Nanobody design against a bacterial N-acetyltransferase

The target N-acetyltransferase: MDKDVPDRRGDDDENAQAVLHHEREYVTADGAVFPRKVEIEIREMEVDDIPAVFHLGEEIFTASETPTLYRTWDEFEITSLFNADQEYCFVAEMDDQLVGFALGTTVTKRKSAWKYGYLIWLGVSPKHQRQGIANRLFDHFEDKMTEEGVRIFMVDTEASNISALEFFKKRGFGNPEEHIYLSMNPKTYEQEKRKQQLAARKHKNGVNNHNENGHTAEST

The starting nanobody, numbered sequentially along its chain: QVQLVESGGGLVQAGGSLRLSCAASGFTGTIISMGWYRQAPGKEREFVAAISSKDGSPYYADSVKGRFTISRDNAKNTVYLQMNSLKPEDTAVYYCAVLVKREGGPIPFFKYWGQGTQVTVSS

Predicted structure:
Amino acid sequence: MDKDVPDRRGDDDENAQAVLHHEREYVTADGAVFPRKVEIEIREMEVDDIPAVFHLGEEIFTASETPTLYRTWDEFEITSLFNADQEYCFVAEMDDQLVGFALGTTVTKRKSAWKYGYLIWLGVSPKHQRQGIANRLFDHFEDKMTEEGVRIFMVDTEASNISALEFFKKRGFGNPEEHIYLSMNPKTYEQEKRKQQLAARKHKNGVNNHNENGHTAEST
Amino acid sequence: QVQLVESGGGLVQAGGSLRLSCAASGFTGTIISMGWYRQAPGKEREFVAAISSKDGSPYYADSVKGRFTISRDNAKNTVYLQMNSLKPEDTAVYYCAVLVKREGGPIPFFKYWGQGTQVTVSS
């Protein structure tokens, strides 16, 4: 609440003695009221957090923006990670509401003396972005894993997720490896094969290459 | 080849009980959790219960808490769902699920599904 309220007068200014009262909730000369800062707490996840974490992830991982994460986000996996590796699961709270989470696990590979840390899920409420929550979640995650002997951290994200790639690069992740996922729907595949076979017959039966622009230009 | 063999489904009157079981075999890695989902006609599949293979800690959906009990036999890689006080709205296909933690590769967890077993609760 500032003293200089010339152009921000709302509406209700007729009580203004208001600048004094209104602004009674404005700041007085001797009773300046600072807005209470909302503190963000990072803590270990508890069993009672599971429903809130699941529902928060439903808000974060949408079919339009993160289709792979949307399709794989489910309550069984969250409860399973929590049950197996509770000490590597963290939540962020603001005003007693969950606003973020980091869920991970460790793996000790048989022929390696090294313990590997995997960050499986990292999410922050869309309403609370750009407040450093992801960094603070990752700090707690990294500190705990380092304390437990993790030497190599692993994460994966969609290649099109530039924001996530930049975040992890700033955290020291490098040496990216791309993976290609391919799928085939047999019914769709057979339909396309029949279209191509029909187009090939029309091409053979009716036109040479210079005149093949009529009705045989069907899509395939 | 991973197999999840479910049994124990059937027809029961409201207020009755059923016990489902699911045995897992053929996987590589360590089972970390086993659980159950269900899907009623025309509805999305919903979570029912899960149990940790590490310490046996159970977790239940609110709709079944107090009526269903999940348990496990780690030596047999088998999970059980004791369903008591059954209601017509519990009618669904029940699916077993298993989460396995594996060494190596970029993905440490793999989830497997059973084929489902029908539970029908008549009024």
């Amino acid at each position: 609440m500032d003293k200089d309220v010339p152009d921000r007068r709302g509406d209700d200014d007729e009580n203004a003695q208001a600048v004094l009262h209104h602004e009674r909730e404005y700041v007085t000369a001797d009773g300046a009221v600072f807005p209470r800062k909302v503190e963000i707490e990072i803590r270990e996840m508890e069993v009672d957090d599971i429903p809130a974490v699941f529902h928060l992830g439903e808000e974060i991982f949408t079919a339009s923006e993160t289709p792979t994460l949307y399709r794989t986000w489910d309550e069984f996996e969250i409860t399973s990670l929590f049950n197996a590796d509770q000490e590597y699961c963290f939540v962020a709270e603001m005003d007693d509401q969950l606003v973020g989470f980091a869920l991970g696990t460790t793996v000790t590979k048989r022929k390696s003396a090294w313990k590997y840390g995997y960050l499986i899920w990292l999410g922050v409420s869309p309403k609370h972005q750009r407040q450093g929550i992801a960094n603070r979640l990752f700090d707690h995650f990294e500190d705990k894993m380092t304390e437990e002997g993790v030497r190599i951290f692993m994460v994966d994200t969609e290649a099109s997720n530039i924001s996530a790639l930049e975040f992890f690069k700033k955290r020291g992740f490098g040496n990216p490896e791309e993976h290609i996922y391919l799928s085939m729907n047999p019914k769709t595949y057979e339909q396309e094969k029949r279209k191509q076979q029909l187009a090939a017959r029309k091409h053979k039966n009716g036109v040479n290459n210079h005149n093949e622009n009529g009705h045989t230009a069907e899509s395939t | 080849q991973v197999q999840l063999v479910e049994s124990g489904g059937g027809l029961v009157q409201a207020g009755g009980s059923l016990r489902l079981s699911c045995a897992a075999s053929g996987f590589t890695g360590t089972i970390i959790s086993m659980g159950w989902y269900r899907q009623a006609p025309g509805k999305e599949r919903e979570f029912v219960a899960a149990i940790s293979s590490k310490d046996g800690s159970p977790y239940y959906a609110d709709s079944v808490k107090g009526r269903f009990t999940i348990s496990r036999d780690n030596a047999k890689n088998t999970v059980y769902l004791q369903m008591n006080s059954l209601k017509p709205e519990d009618t669904a296909v029940y699916y077993c699920a298993v989460l396995v933690k594996r060494e190596g590769g970029p993905i440490p967890f793999f989830k497997y599904w059973g084929q489902g077993t029908q539970v029908t609760v008549s009024s």

All structures and effects of sequence changes described here are computed predictions, not measurements.

1. Leu99→Ala shortens a CDR3 side chain that rests against target Phe76 and Ser80. The variant is expected to be a stronger binder and becomes the working design. Ala99 touches only Phe76, while binder Phe109 reaches Ser80 and binder Ser33 moves its hydrogen bond from Ser80 to Asn83. Removing leucine may let its neighbours settle more favorably.

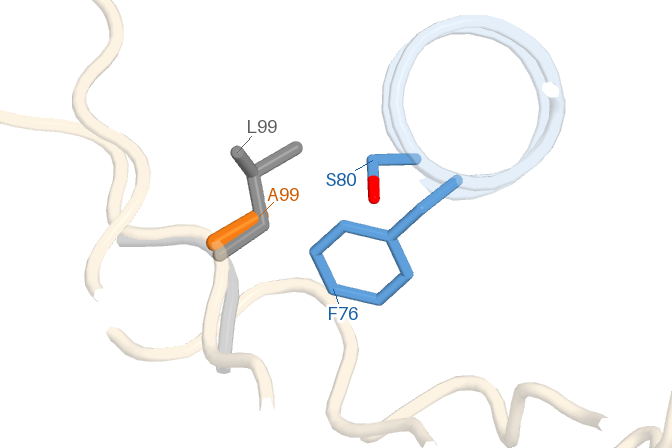
Leu99→Ala beside target Phe76 and Ser80, with the old side chain gray, the new one orange and target residues blue. Here and below, any dashes link polar atoms that lie close in one sampled model; a bond that most other predictions lack is treated as absent in the text.

2. Tyr59→Ile replaces a CDR2 residue that contacts target Val47, Ile50 and Thr79 and hydrogen-bonds to Asn83. A weaker binder is expected, so Tyr59 stays. Isoleucine retains only Val47 and Thr79, probably because it lacks tyrosine's reach and hydroxyl.

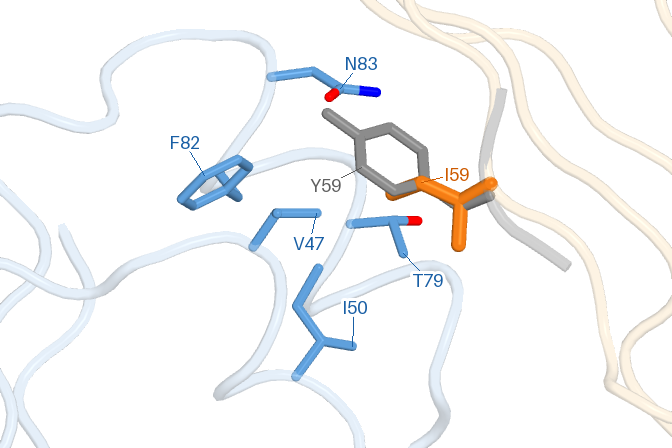
Tyr59→Ile with target Val47, Ile50, Thr79, Phe82 and Asn83.

3. Ser33→Glu alters CDR1 where serine touches target Phe76 and Ser80 and hydrogen-bonds to Asn83. The variant is expected to be a much weaker binder and is dropped. Glutamate hydrogen-bonds to Thr79, Asn83 and the Ser80 backbone, but these bonds may not repay the cost of burying a long, charged side chain.

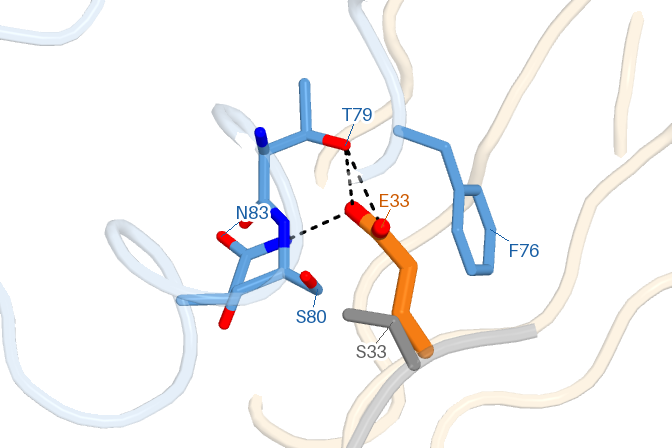
Ser33→Glu with target Phe76, Thr79, Ser80 and Asn83.

4. Ile51→Phe/Tyr59→Trp/Lys101→Tyr spans CDR2 and CDR3. Ile51 grazes target Asn83, and Tyr59 lies against the Ile50 and Thr79 patch. Lys101 forms a salt bridge with target Asp85, hydrogen-bonds to Thr105 and the Thr106 backbone, and touches Val107. This set is expected to give a much weaker binder and is discarded. No reliable complex emerges; added bulk or the loss of lysine's charge could be responsible.

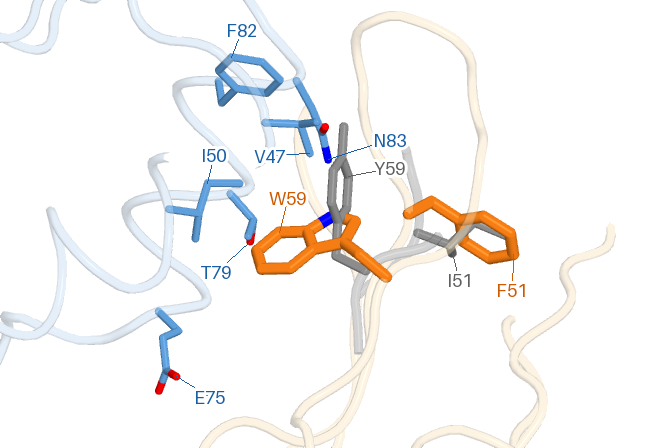
Tyr59→Trp and Ile51→Phe, overlaid on the earlier pose, near target Ile50, Thr79 and Asn83.

5. Ser52→Gly removes a CDR2 side chain that leans on target Asn83. The expectation is a weaker binder, and serine remains. Glycine scarcely reaches Asn83, and binder Ser33 loses its hydrogen bond there, suggesting that Ser52 helps organize this spot.

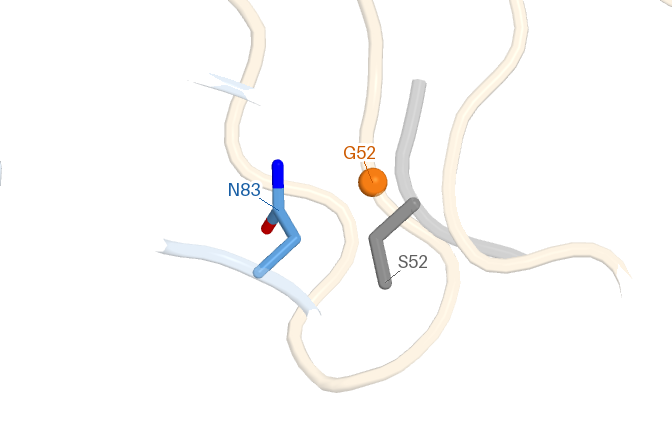
Ser52→Gly beside target Asn83.

6. Ile32→Asp/Ala50→Ser/Lys111→Arg touches all three CDRs. Ile32 contacts target Ser80 and Ala84, Ala50 and Lys111 both meet Phe76, and Lys111 forms salt bridges with Asp74 and Glu77. Together they are expected to make a much weaker binder and are not kept. Ser50 adds a hydrogen bond to Thr79, but Asp32 loses Ser80 and Arg111 loses Asp74. The lost salt bridge or the new polarity beside nonpolar groups may matter.

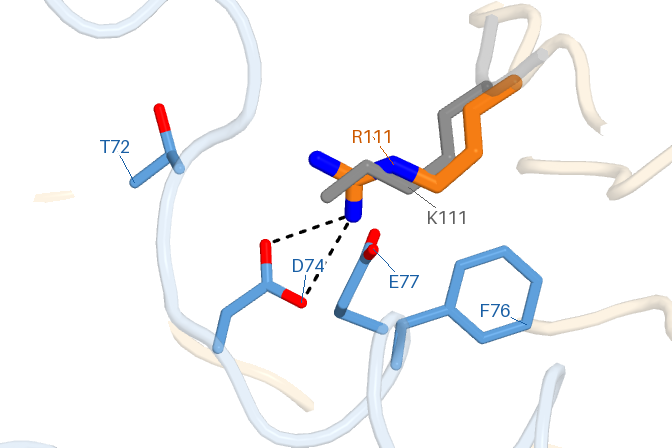
Lys111→Arg with target Thr72, Asp74, Phe76 and Glu77.

7. Gly35→Arg adds a long, charged side chain in CDR1, where glycine just brushes target Phe76. A much weaker binder is expected, so glycine stays. The complex cannot be modelled reliably; arginine probably fills space that the Phe76 ring needs.

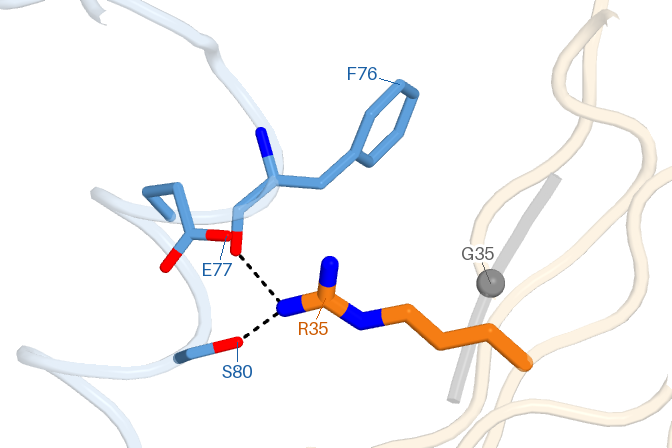
Gly35→Arg with target Phe76, Glu77 and Ser80.

8. Ile32→Arg/Lys101→Arg/Glu103→Asp changes the binder's contacts with target Ser80 and Ala84 (Ile32), Asp85 and the Thr105 strand (Lys101), and Val107 and Thr108 (Glu103). The variant is expected to be a much weaker binder and is set aside. Its placement is uncertain, and no single cause can be identified, even though the CDR3 replacements preserve charge.

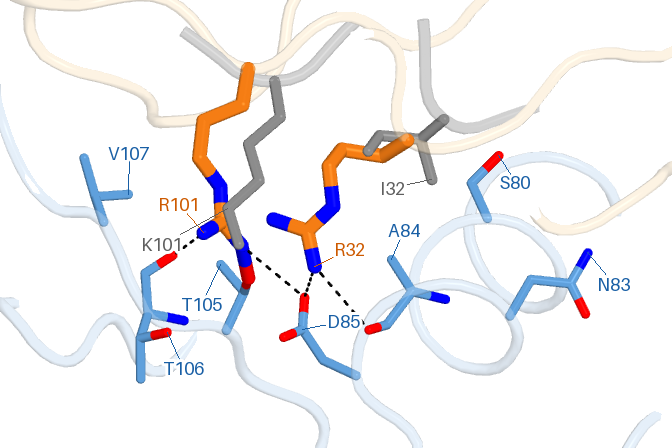
Lys101→Arg and Ile32→Arg near target Ser80, Ala84, Asp85, Thr105 and Val107.

9. Gly35→Glu/Ile51→Thr/Pro106→Phe replaces one residue per CDR, in marginal contact with target Phe76, Asn83 and Tyr118, respectively. The combination is expected to be a much weaker binder and is dropped. No dependable arrangement is found. Crowding at position 35 would fit trial 7, although the other replacements may contribute.

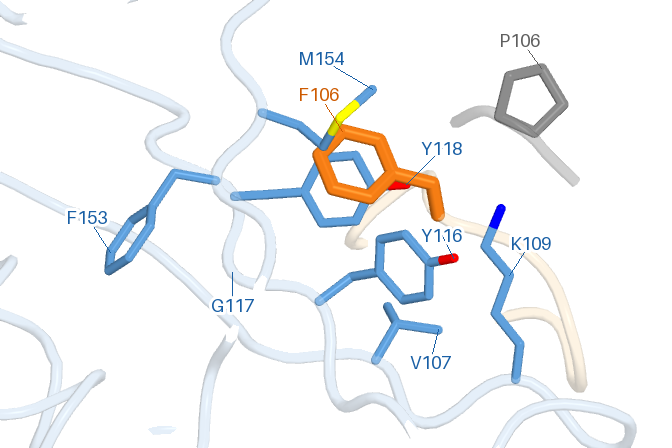
Pro106→Phe, overlaid on the earlier pose, near target Val107, Lys109 and Tyr118.

10. Ser52→Asp puts a carboxylate where the binder's serine meets target Asn83. This is expected to yield a weaker binder, and Ser52 is retained. Aspartate keeps the contact, but binder Lys54 loses its hydrogen bond to the target's Ala84 backbone, perhaps because the loop adjusts to the new side chain.

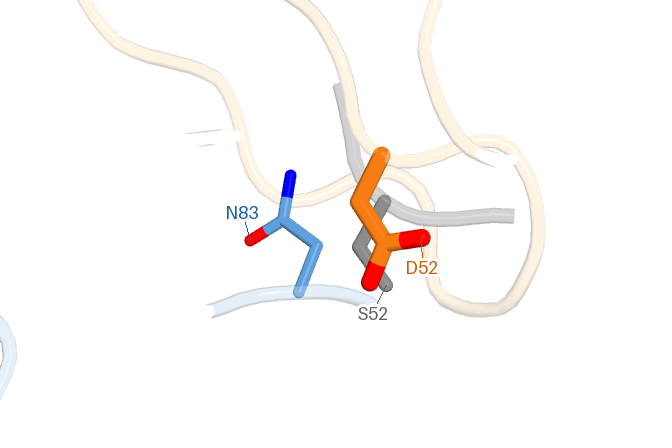
Ser52→Asp beside target Asn83.

11. Ser33→Asn places a neutral amide at the CDR1 position facing target Phe76, Ser80 and Asn83. A stronger binder is expected, and this becomes the working design. Asn33 hydrogen-bonds to Thr79, Ser80, Asn83 and the Phe76 backbone. Shorter than glutamate and uncharged, asparagine can both donate and accept hydrogen bonds, which probably suits this helix face.

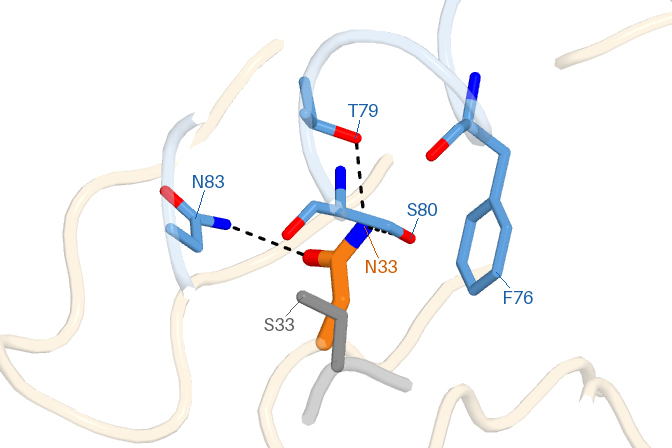
Ser33→Asn with target Phe76, Thr79, Ser80 and Asn83.

12. Pro106→Glu replaces a CDR3 residue whose backbone now hydrogen-bonds to target Tyr118. The variant is expected to be a comparable binder, so the working design keeps proline. Glutamate preserves that bond and adds a salt bridge to target Lys109. Competition from water or a looser loop may offset the gain.

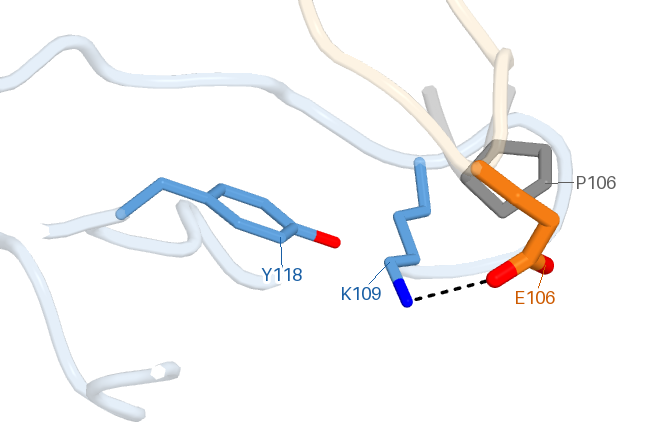
Pro106→Glu with target Lys109 and Tyr118.

13. Tyr59→Asp/Arg102→Met/Glu103→Trp alters CDR2 and CDR3. Tyr59 now covers target Ile50, Pro51, Glu75 and Thr79; Arg102 grazes Val107; and Glu103 hydrogen-bonds to the Thr108 backbone. A much weaker binder is expected, and the set is discarded. The model finds no convincing complex. Trading an aromatic ring for an acid near Glu75 is a plausible cause, though not an isolated one.

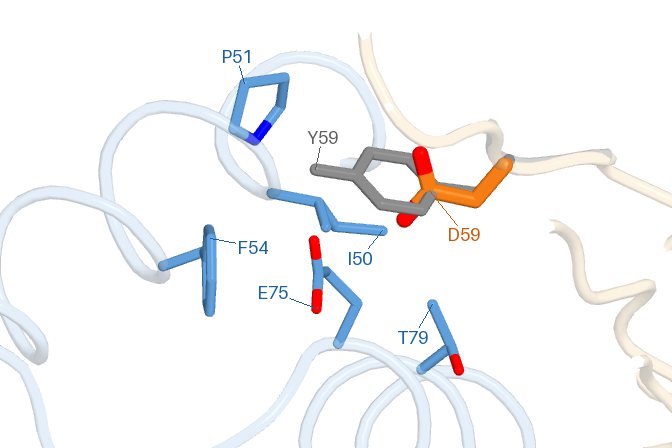
Tyr59→Asp, overlaid on the earlier pose, with target Ile50, Pro51, Phe54, Glu75 and Thr79.

14. Ser52→Pro constrains the CDR2 backbone where serine touches target Asn83. The result is expected to be a weaker binder, leaving serine in place. Proline still meets Asn83, but hydrogen bonds from binder Asn33 to Asn83 and from binder Lys54 to the Ala84 backbone disappear. As with glycine and aspartate, the cost seems to fall on neighbouring interactions.

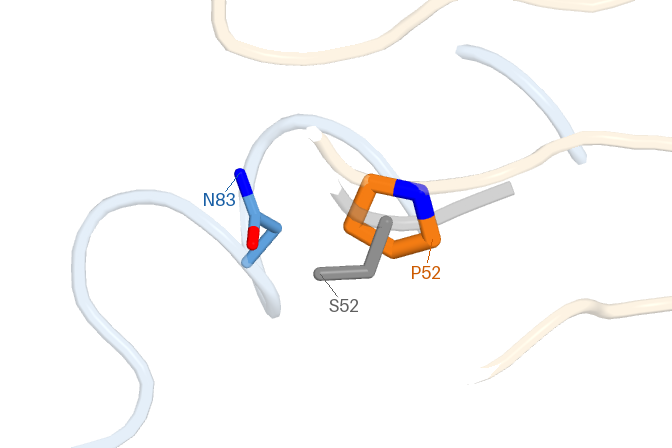
Ser52→Pro beside target Asn83.

15. Ile32→Val/Ala99→Lys/Phe110→Tyr changes CDR1 and CDR3. Ile32 touches target Ser80 and Ala84, Ala99 touches Phe76, and Phe110 has no lasting target contact. The variant is expected to be a stronger binder and becomes the working design. Val32 keeps Ala84, and Tyr110 stays clear of the target. Lys99 runs along Phe76 and Ser80 and forms a salt bridge with Glu77, which leucine cannot do. That pairing is an attractive explanation, but the replacements are not tested separately.

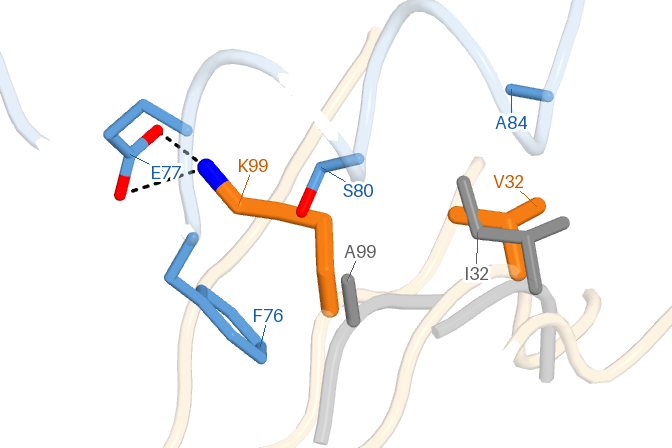
Ile32→Val and Ala99→Lys with target Phe76, Glu77, Ser80 and Ala84.

16. Gly35→Gln introduces a neutral side chain where the binder's glycine skims target Phe76. It is expected to produce a much weaker binder and is dropped. The binding arrangement is unresolved, as with arginine and the glutamate-containing set, pointing to size more than charge.

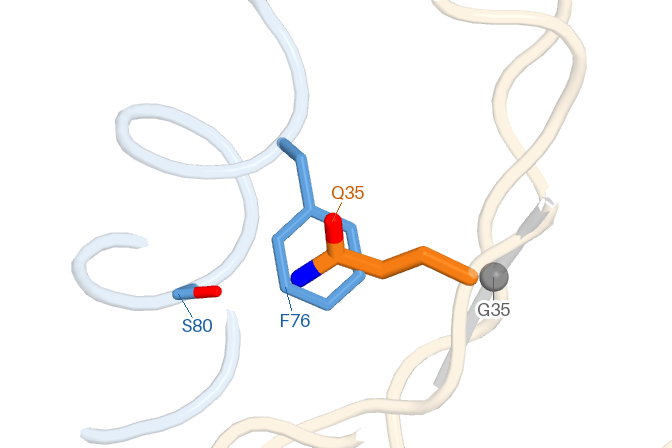
Gly35→Gln, overlaid on the earlier pose, with target Phe76 and Ser80.

17. Val32→Leu/Lys99→Leu/Pro108→Phe replaces the binder residues that meet target Ala84 (Val32), Phe76, Ser80 and Glu77 (Lys99), and Thr105 and Tyr118 (Pro108). The variant is expected to be a much weaker binder, and the working design stands. Phe108 additionally reaches Val107 and Ile120, and the Leu32 backbone hydrogen-bonds to Asn83. However, the salt bridge from position 99 vanishes, and binder Tyr59 loses Pro51 and Glu75. Lost charge pairing or a shift caused by added bulk could outweigh the new contacts.

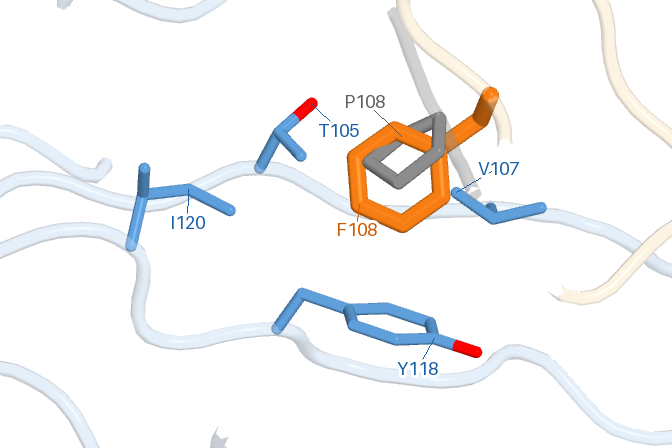
Pro108→Phe with target Thr105, Val107, Tyr118 and Ile120.

The best design overall comes from trial 15 and carries Ile32→Val/Ser33→Asn/Leu99→Lys/Phe110→Tyr relative to the start. It is expected to be a much stronger binder than the starting nanobody, and its interface is modelled with confidence.

Its sequence: QVQLVESGGGLVQAGGSLRLSCAASGFTGTIVNMGWYRQAPGKEREFVAAISSKDGSPYYADSVKGRFTISRDNAKNTVYLQMNSLKPEDTAVYYCAVKVKREGGPIPFYKYWGQGTQVTVSS

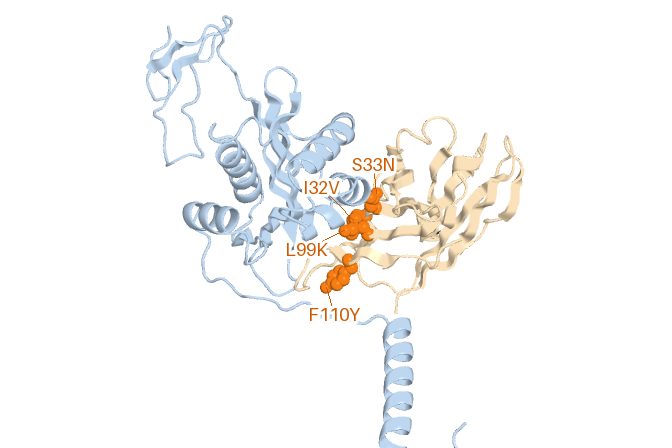
The final complex, with the target pale blue, the binder pale orange and side chains that differ from the start as orange spheres.

The predictions favor a binder that encloses target Phe76 with aromatic Tyr37 and Phe47 and small Ala50 and Ala97, leaving room at Gly35. Along the same helix, they favor neutral Asn33 for hydrogen bonding to target Thr79, Ser80 and Asn83, serine at binder position 52, and tyrosine at 59 over target Ile50 and Pro51.

The favored design also answers the target's acids with lysines: Lys99 and Lys111 at Glu77, and Lys101 at Asp85. Its nonpolar Val32 and Phe109 cover target Ala84, while Pro108 lies against target Thr105 and Tyr118. Support for these choices is less direct, coming from modelled contacts and combined replacements.

The predictions argue against long side chains at binder position 35, glutamate at 33, isoleucine at 59, and glycine, aspartate or proline at 52. Extra contacts alone do not ensure stronger predicted binding, especially when they bury a charge or displace existing interactions.